Designing a minibinder for Listeria Lin0064

A tyrosine sits on a strand of the Listeria protein Lin0064, offering both an aromatic ring to lean on and a hydroxyl for hydrogen bonding. Around it lie phenylalanines and isoleucines, with charged residues toward the edges. A 63-residue minibinder was modelled against this surface. Every structure and binding verdict here came from computation, not experiment.

The target: MLNTVNGELKINDELIVHPEYQFDEFKNTKYYDGQDGIKIIYLEKIQKIDTYHYFVNLFFKEKQLYSVSLINCDQNISESNEIDRKTIHDKILSENGIQNNVSYNWGKIISEYDPRSNISSIDIFYNIR

The starting binder: MNIDEKSVRILKAKFDEDEGKWFLLVVFEADGEDEHVPVKASKYFKDLTKAELKQLVEEKLAQ

Backbone model:
């Protein structure tokens, strides 16, 4: 999954992101389809990372990747039970020895449920320079 | 495709300040299958009704 030492995330064999990842690197992947100037990229296909499946979103700022959002979709979770997705995300982080909301020298990892929006995600934030 | 309106919901929302639009990951059930699609909305995403979300999905799929 995520390498917490160096911040590398292997989303799949063709999409491996890391601290200071640039949009020019994304252009070399099969997921590039003319998105130049677009800051928010949804991967249209569900991604399998290790044993779990996610919707994956990439967020670029000034051509540098600053965040990846992972939303687990292994289980069909109803709208009234969205907080159960937070529980799943927390379990996955724990299984990988990752403490929620811990800062690393390359960035930060957060698992969050926002009750105002009823949205749960694992967000990986990269330091921007 | 026959989208179940009540199944339509937002799983991720992010405002794009350059376009002035919300980028939304929408999930829904259609013909008994779970589906997802990214859509854009000019309206604040919490003010969108299930019917409006369904319409955005239908417009996206028609592209």
């Amino acid at each position: 999954m995520l390498n917490t030492v160096n911040g590398e995330l292997k989303i799949n064999d063709e999409l491996i992101v890391h601290p200071e990842y640039q949009f020019d690197e994304f252009k070399n992947t099969k997921y590039y389809d003319g998105q130049d100037g677009i800051k928010i990229i949804y991967l249209e296909k569900i991604q399998k990372i290790d044993t779990y499946h996610y919707f994956v979103n990439l967020f670029f700022k000034e051509k540098q990747l600053y965040s990846v959002s992972l939303i687990n979709c292994d289980q069909n979770i109803s709208e009234s039970n969205e907080i159960d997705r937070k529980t799943i995300h927390d379990k996955i982080l724990s299984e990988n020895g990752i403490q929620n909301n811990v800062s690393y020298n390359w960035g930060k990892i957060i698992s969050e449920y926002d009750p105002r929006s009823n949205i749960s995600s694992i967000d990986i934030f990269y330091n921007i320079r | 495709m026959n989208i179940d309106e009540k199944s339509v919901r937002i799983l991720k929302a992010k405002f794009d300040e350059d376009e002035g639009k919300w980028f939304l990951l929408v999930v829904f059930e259609a013909d008994g299958e779970d589906e997802h699609v990214p859509v854009k909305a000019s309206k604040y995403f919490k003010d969108l009704t299930k019917a409006e979300l369904k319409q955005l999905v239908e417009e996206k799929l028609a592209q």

The binder met the target's Tyr42 and its neighbors mainly through three strands. A script chose the mutations, making each on the best design so far, called the template. Below, the mutated residue is always the binder's, and the partners it touches are the target's.

1. Methionine went in place of Phe15, a first-strand residue with no steady target contact. The prediction was a far worse binder, and the template was kept. The variant could not be placed on the target with confidence. Contacts do not explain this, though the ring may have supported the binder's own fold.

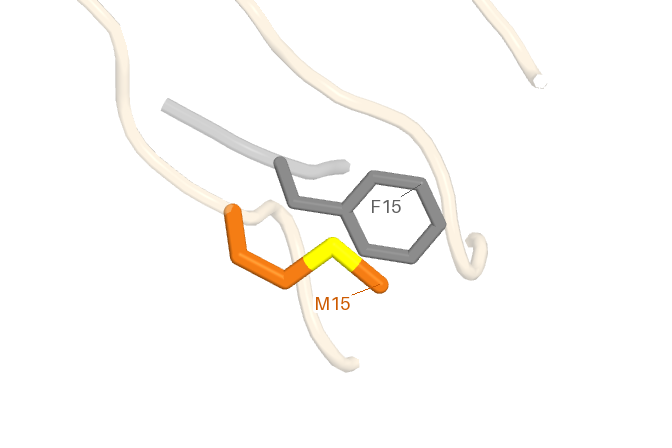
Methionine in place of Phe15, with the old side chain gray and the new one orange; target residues, blue in these close-ups, are too distant to appear. Only one of the repeated predictions is pictured each time, with dashes for its possible hydrogen bonds; only those that persist from model to model count as bonds in the text.

2. Arginine replaced His36, which hydrogen-bonded from the third strand to the backbone of Glu44 and rested against Ile46 and Phe55. Predicted affinity came out far behind the template's. No reliable bound arrangement emerged. A long, charged side chain probably suited this partly greasy spot less well than a compact ring.

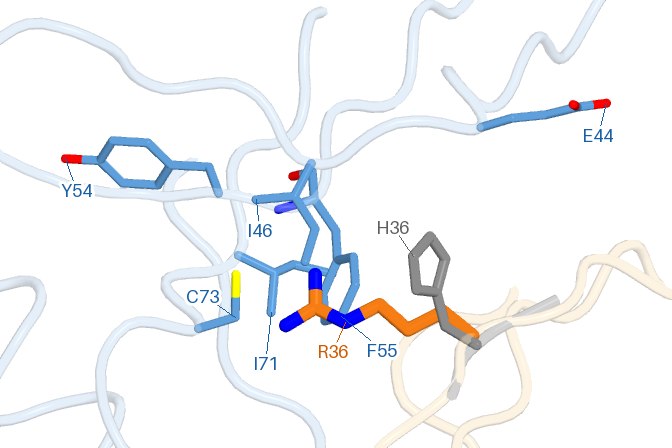
Arginine in place of His36, overlaid on the earlier design's pose, with target Glu44, Ile46, Tyr54 and Phe55.

3. Next came asparagine in place of Lys50, a helix residue that formed a salt bridge with Glu79. The predicted call was sharply reduced binding. The model again found no convincing way to seat the binder. Short, neutral asparagine cannot form that bridge, which may have been an important anchor.

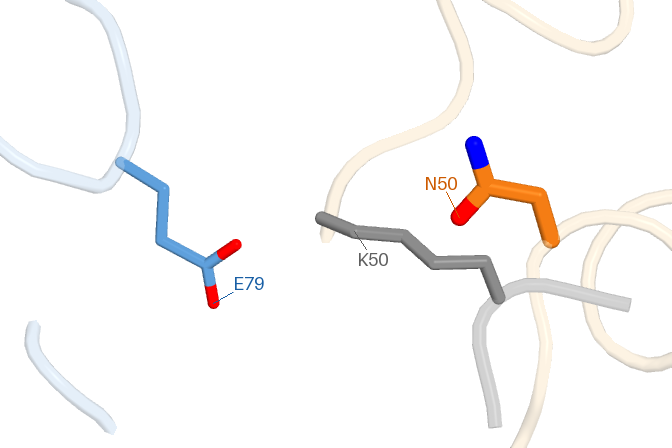
Asparagine in place of Lys50, with target Glu79.

4. Glutamine took the place of Asp34, which only grazed Asn76 from the third strand. This gave a better predicted binder, and it became the template. Gln34 settled against Asn76, and the binder's Lys12 gained contact with Tyr42. The longer, uncharged side chain probably reached its neighbor more comfortably.

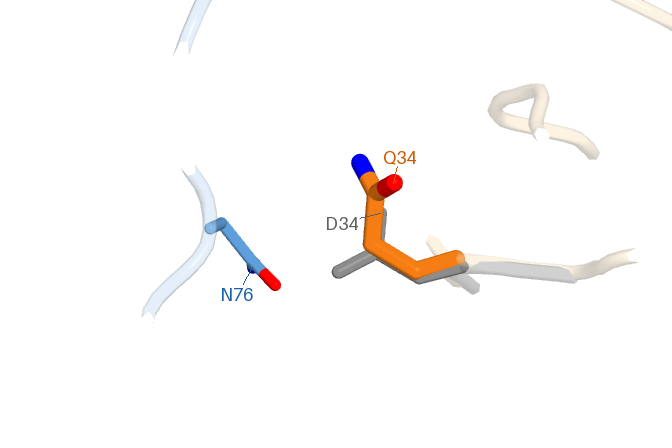
Glutamine in place of Asp34, with target Asn76.

5. Phenylalanine replaced Leu25, which lay against Tyr42 and Phe55 from the second strand. Set against the template, modelled affinity fell behind. The ring kept both partners, but the binder's Lys12 shifted from Tyr42 and Ile71 toward Ser121, and its Phe23 lost a backbone hydrogen bond to Tyr42. The extra bulk seemed to disturb the surrounding fit.

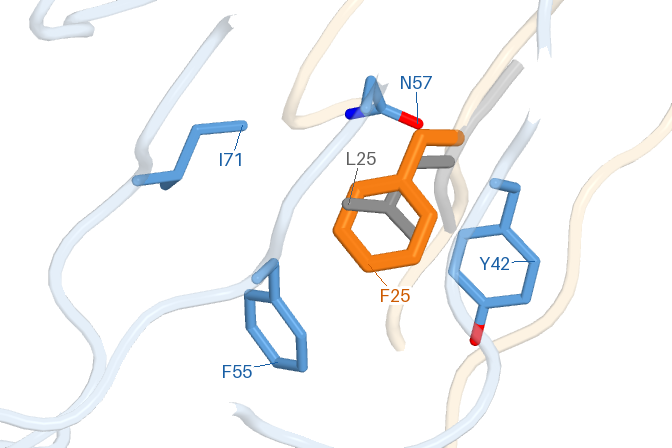
Phenylalanine in place of Leu25, with target Tyr42, Phe55, Asn57 and Ile71.

6. Tryptophan was tried in place of Lys12. This first-strand lysine touched Tyr42, Phe59 and Ile71, hydrogen-bonded to Ser69 and formed a salt bridge with Asp123. The computed call was reduced binding. Tryptophan spread across Ile40, Asn57, Phe59, Ser69 and Ile71, but gave up Tyr42 and both polar links. Broader packing apparently could not make up for those losses.

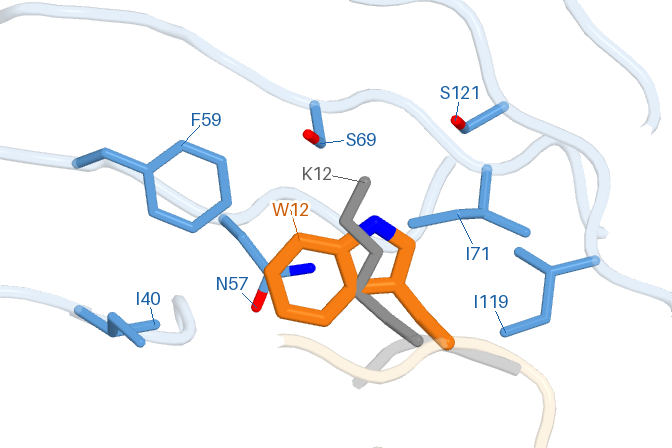
Tryptophan in place of Lys12, with target Ile40, Asn57, Phe59, Ser69 and Ile71.

7. Phenylalanine went in place of Ala13, a first-strand residue that just brushed Tyr42 and Ile119. The result was a worse predicted binder. The ring reached Ser117 and Ile119, but despite some gains elsewhere, the binder's Val27 left Phe55 and its Lys12 left Tyr42. Making room for it probably displaced the strands.

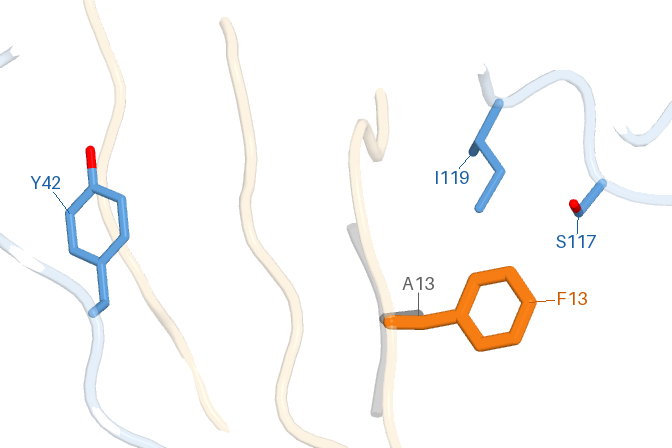
Phenylalanine in place of Ala13, with target Tyr42, Ser117 and Ile119.

8. Arginine replaced Lys12, the residue linked to Ser69 and Asp123 amid Tyr42, Phe59 and Ile71. Expected affinity trailed the template's. Arginine kept the packing but made neither polar link, and the binder's Leu11 lost Ile71. The charge was unchanged, so the broader tip was the likely problem.

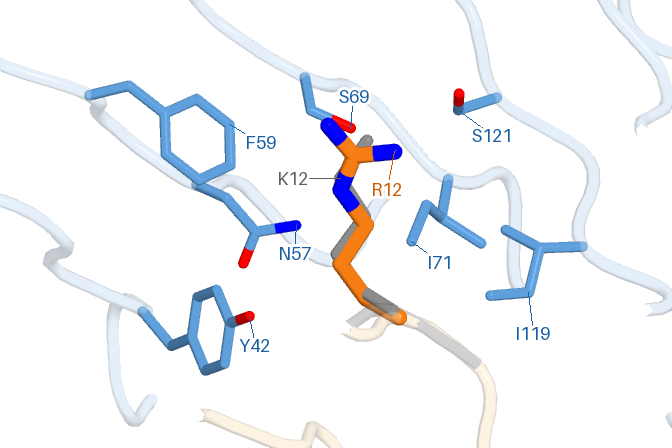
Arginine in place of Lys12, with target Tyr42, Phe59, Ser69 and Ile71.

9. Serine took the place of Pro38, which sat against Tyr42 from the third strand. The predicted call was enhanced binding, making this the template, with Gln34 carried along. Serine still touched Tyr42, and the binder's Arg9 gained a hydrogen bond to the backbone of Ser78. Proline constrains a backbone, so removing it may have let the strand relax.

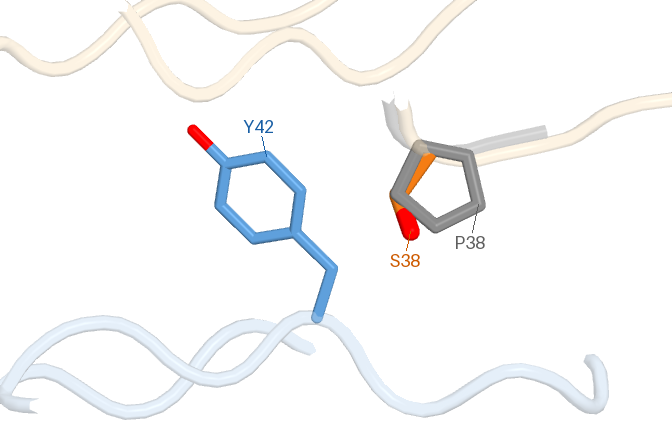
Serine in place of Pro38, with target Tyr42.

10. Proline went in place of Ala13, with its faint contacts to Tyr42 and Ile119. The model returned a worse binder. Proline pressed on Ile119, while the binder's Arg9 traded the backbone of Ser78 for that of Asn118 and its Leu11 lost Arg85. Like phenylalanine, proline seemed to shift a strand that alanine left undisturbed.

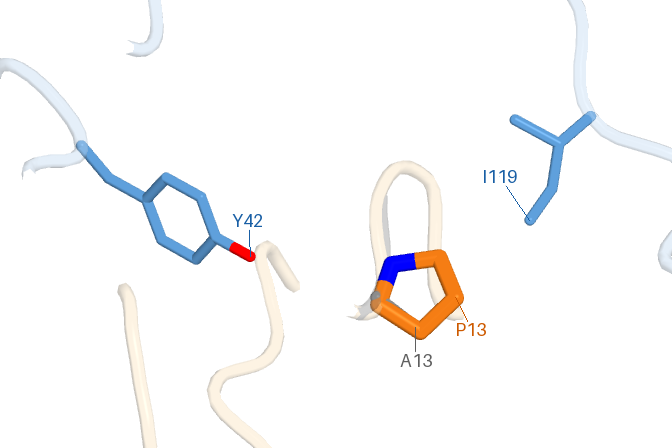
Proline in place of Ala13, with target Tyr42 and Ile119.

11. Proline replaced Lys12, which combined contacts to Tyr42, Phe59 and Ile71 with bonds to Ser69 and Asp123. Computed affinity came out far behind. Only Tyr42 and Ile71 remained as partners, and the binder's Lys14 lost its hydrogen bond to Tyr66. Proline offered no substitute polar group and, lacking a backbone NH, probably distorted the strand.

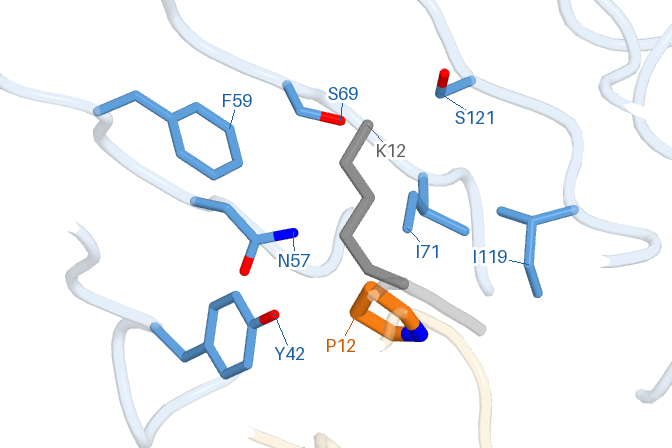
Proline in place of Lys12, with target Tyr42, Phe59, Ser69 and Ile71.

12. Asparagine was tried in place of Lys12, again the partner of Tyr42, Phe59, Ser69, Ile71 and Asp123. The predicted call was enhanced binding, and the template now carried Asn12, Gln34 and Ser38. Asn12 touched Ile71 and hydrogen-bonded to Tyr42 through both side chain and backbone. The binder's Ala13 also made a backbone bond to Tyr42, while its Lys14 switched from Tyr66 to Ser69, and its Gln34 left Asn76. Unlike the earlier replacements, this small amide built a new polar network, which probably repaid the loss of lysine's.

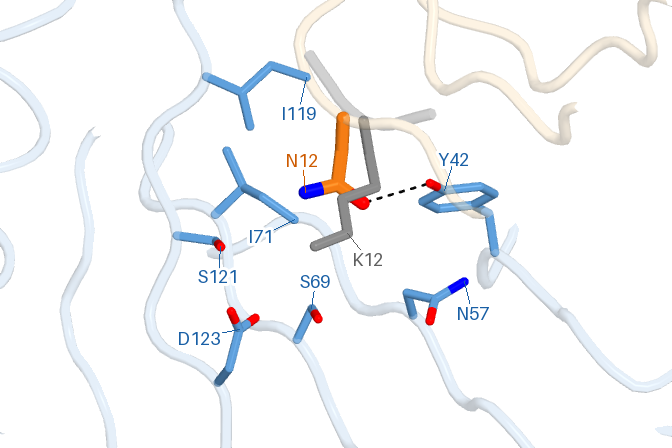
Asparagine in place of Lys12, with target Tyr42, Ser69, Ile71 and Asp123.

13. Leucine went in place of Phe45, a loop residue resting on Ser117 and Ile119. Predicted binding was essentially unchanged, so the template stayed. Leucine held Ser117 but not Ile119, and the binder's Lys46 moved off Ser117 and away from the like charge of Arg116. These peripheral changes may have been minor or may have cancelled out.

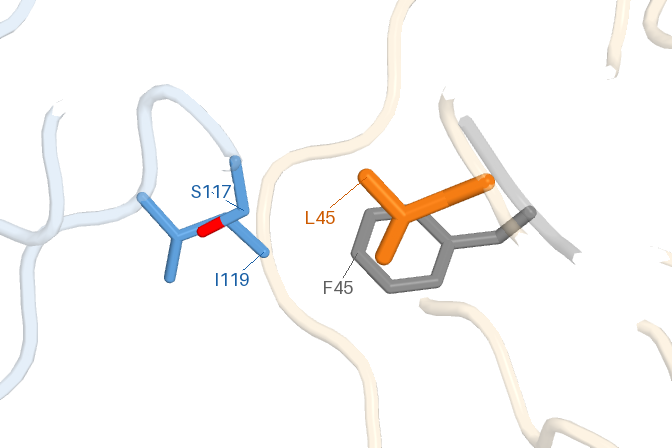
Leucine in place of Phe45, with target Ser117 and Ile119.

14. Methionine replaced Phe23, a second-strand residue that touched Ile38 and Ile40 and made a backbone hydrogen bond to Tyr42. Modelled affinity came out about even, leaving the template in place. Methionine kept only Ile40, suggesting that this nonpolar contact was enough here.

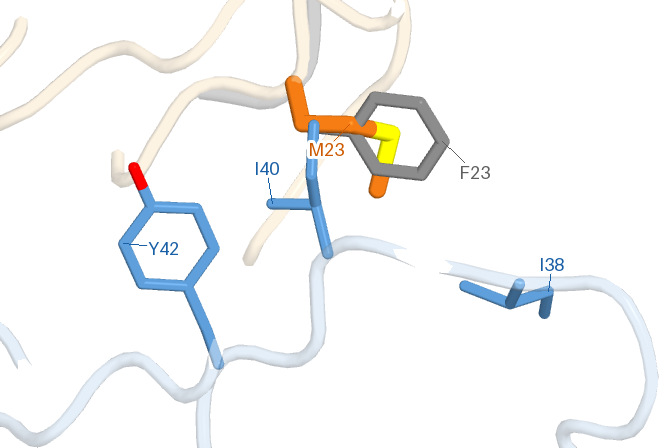
Methionine in place of Phe23, with target Ile38, Ile40 and Tyr42.

15. Isoleucine was tried in place of Phe23, the neighbor of Ile38, Ile40 and Tyr42. The computed call was no real effect on binding, and phenylalanine stayed. Isoleucine lay against Ile40 and Tyr42, though the binder's Asn12 lost its backbone bond to the tyrosine. The position appeared to accept varied hydrophobic shapes.

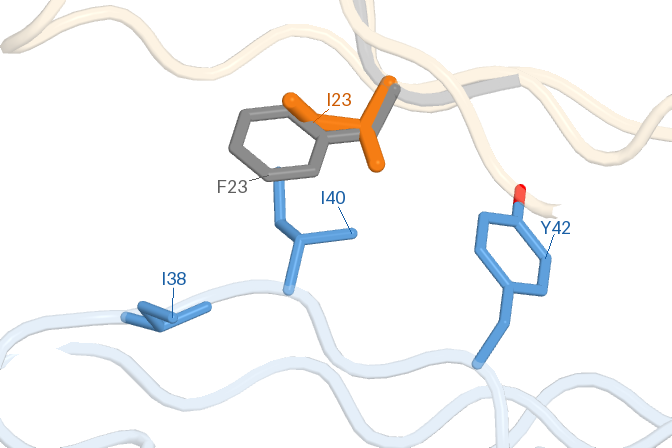
Isoleucine in place of Phe23, with target Ile38, Ile40 and Tyr42.

16. Phenylalanine in place of Leu25 came up on the newer template, where leucine still touched Tyr42 and Phe55. The prediction was a worse binder. Both partners remained, but the binder's Leu11 lost Arg85 and its His36 lost Ile46. In both backgrounds, the larger ring seemed to loosen other contacts without finding a new partner.

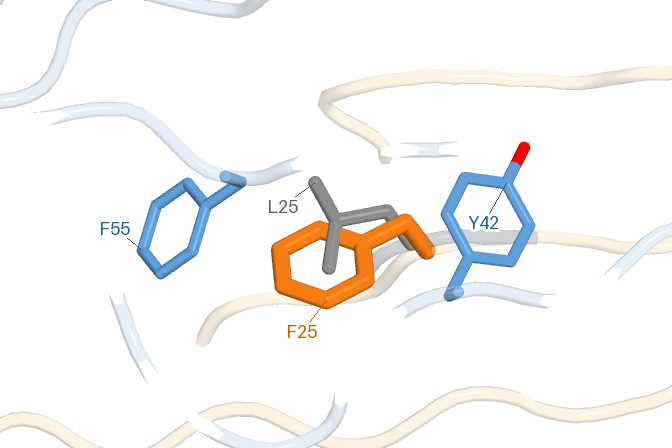
Phenylalanine in place of Leu25 on the newer template, with target Tyr42 and Phe55.

17. Alanine replaced Ser38, which sat against Tyr42. Expected affinity was about level with the template's, and serine was kept. Alanine made the same contact, so serine's earlier gain probably came from removing proline rather than adding a hydroxyl.

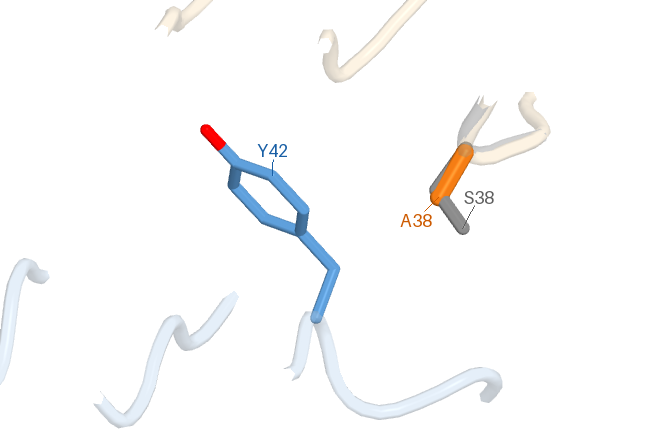
Alanine in place of Ser38, with target Tyr42.

The best design was variant 12, with asparagine in place of Lys12, glutamine in place of Asp34 and serine in place of Pro38. It was predicted to bind far better than the start, through a confidently modelled interface in which the binder's Lys14 now supplied the salt bridge to Asp123.

The final binder: MNIDEKSVRILNAKFDEDEGKWFLLVVFEADGEQEHVSVKASKYFKDLTKAELKQLVEEKLAQ

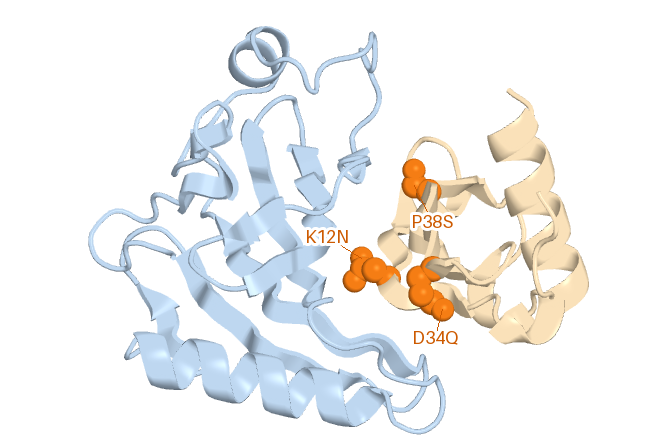
The whole final complex, with the target pale blue, the binder pale orange and the side chains that differ from the start as orange spheres.

For this target, the predictions favor a binder that surrounds Tyr42 with modestly sized side chains: asparagine at binder position 12 for hydrogen bonding, alanine at 13, leucine at 25, and serine or alanine at 38. They also favor keeping the binder's His36 by the target's Glu44, Ile46 and Phe55, its Lys50 opposite Glu79, and its Phe15 despite the lack of steady contact. Glutamine did better than aspartate at 34, while 23 and 45 tolerated the other hydrophobic residues tried. The binder's Arg9, Lys14 and Asp18 paired with the target's Glu82, Asp123 and Lys39, and its Leu11 and Val27 covered Phe55, though none of these was mutated. The predictions argue against proline at 12, 13 or 38, large rings at 12, 13 or 25, and arginine at 12 or 36.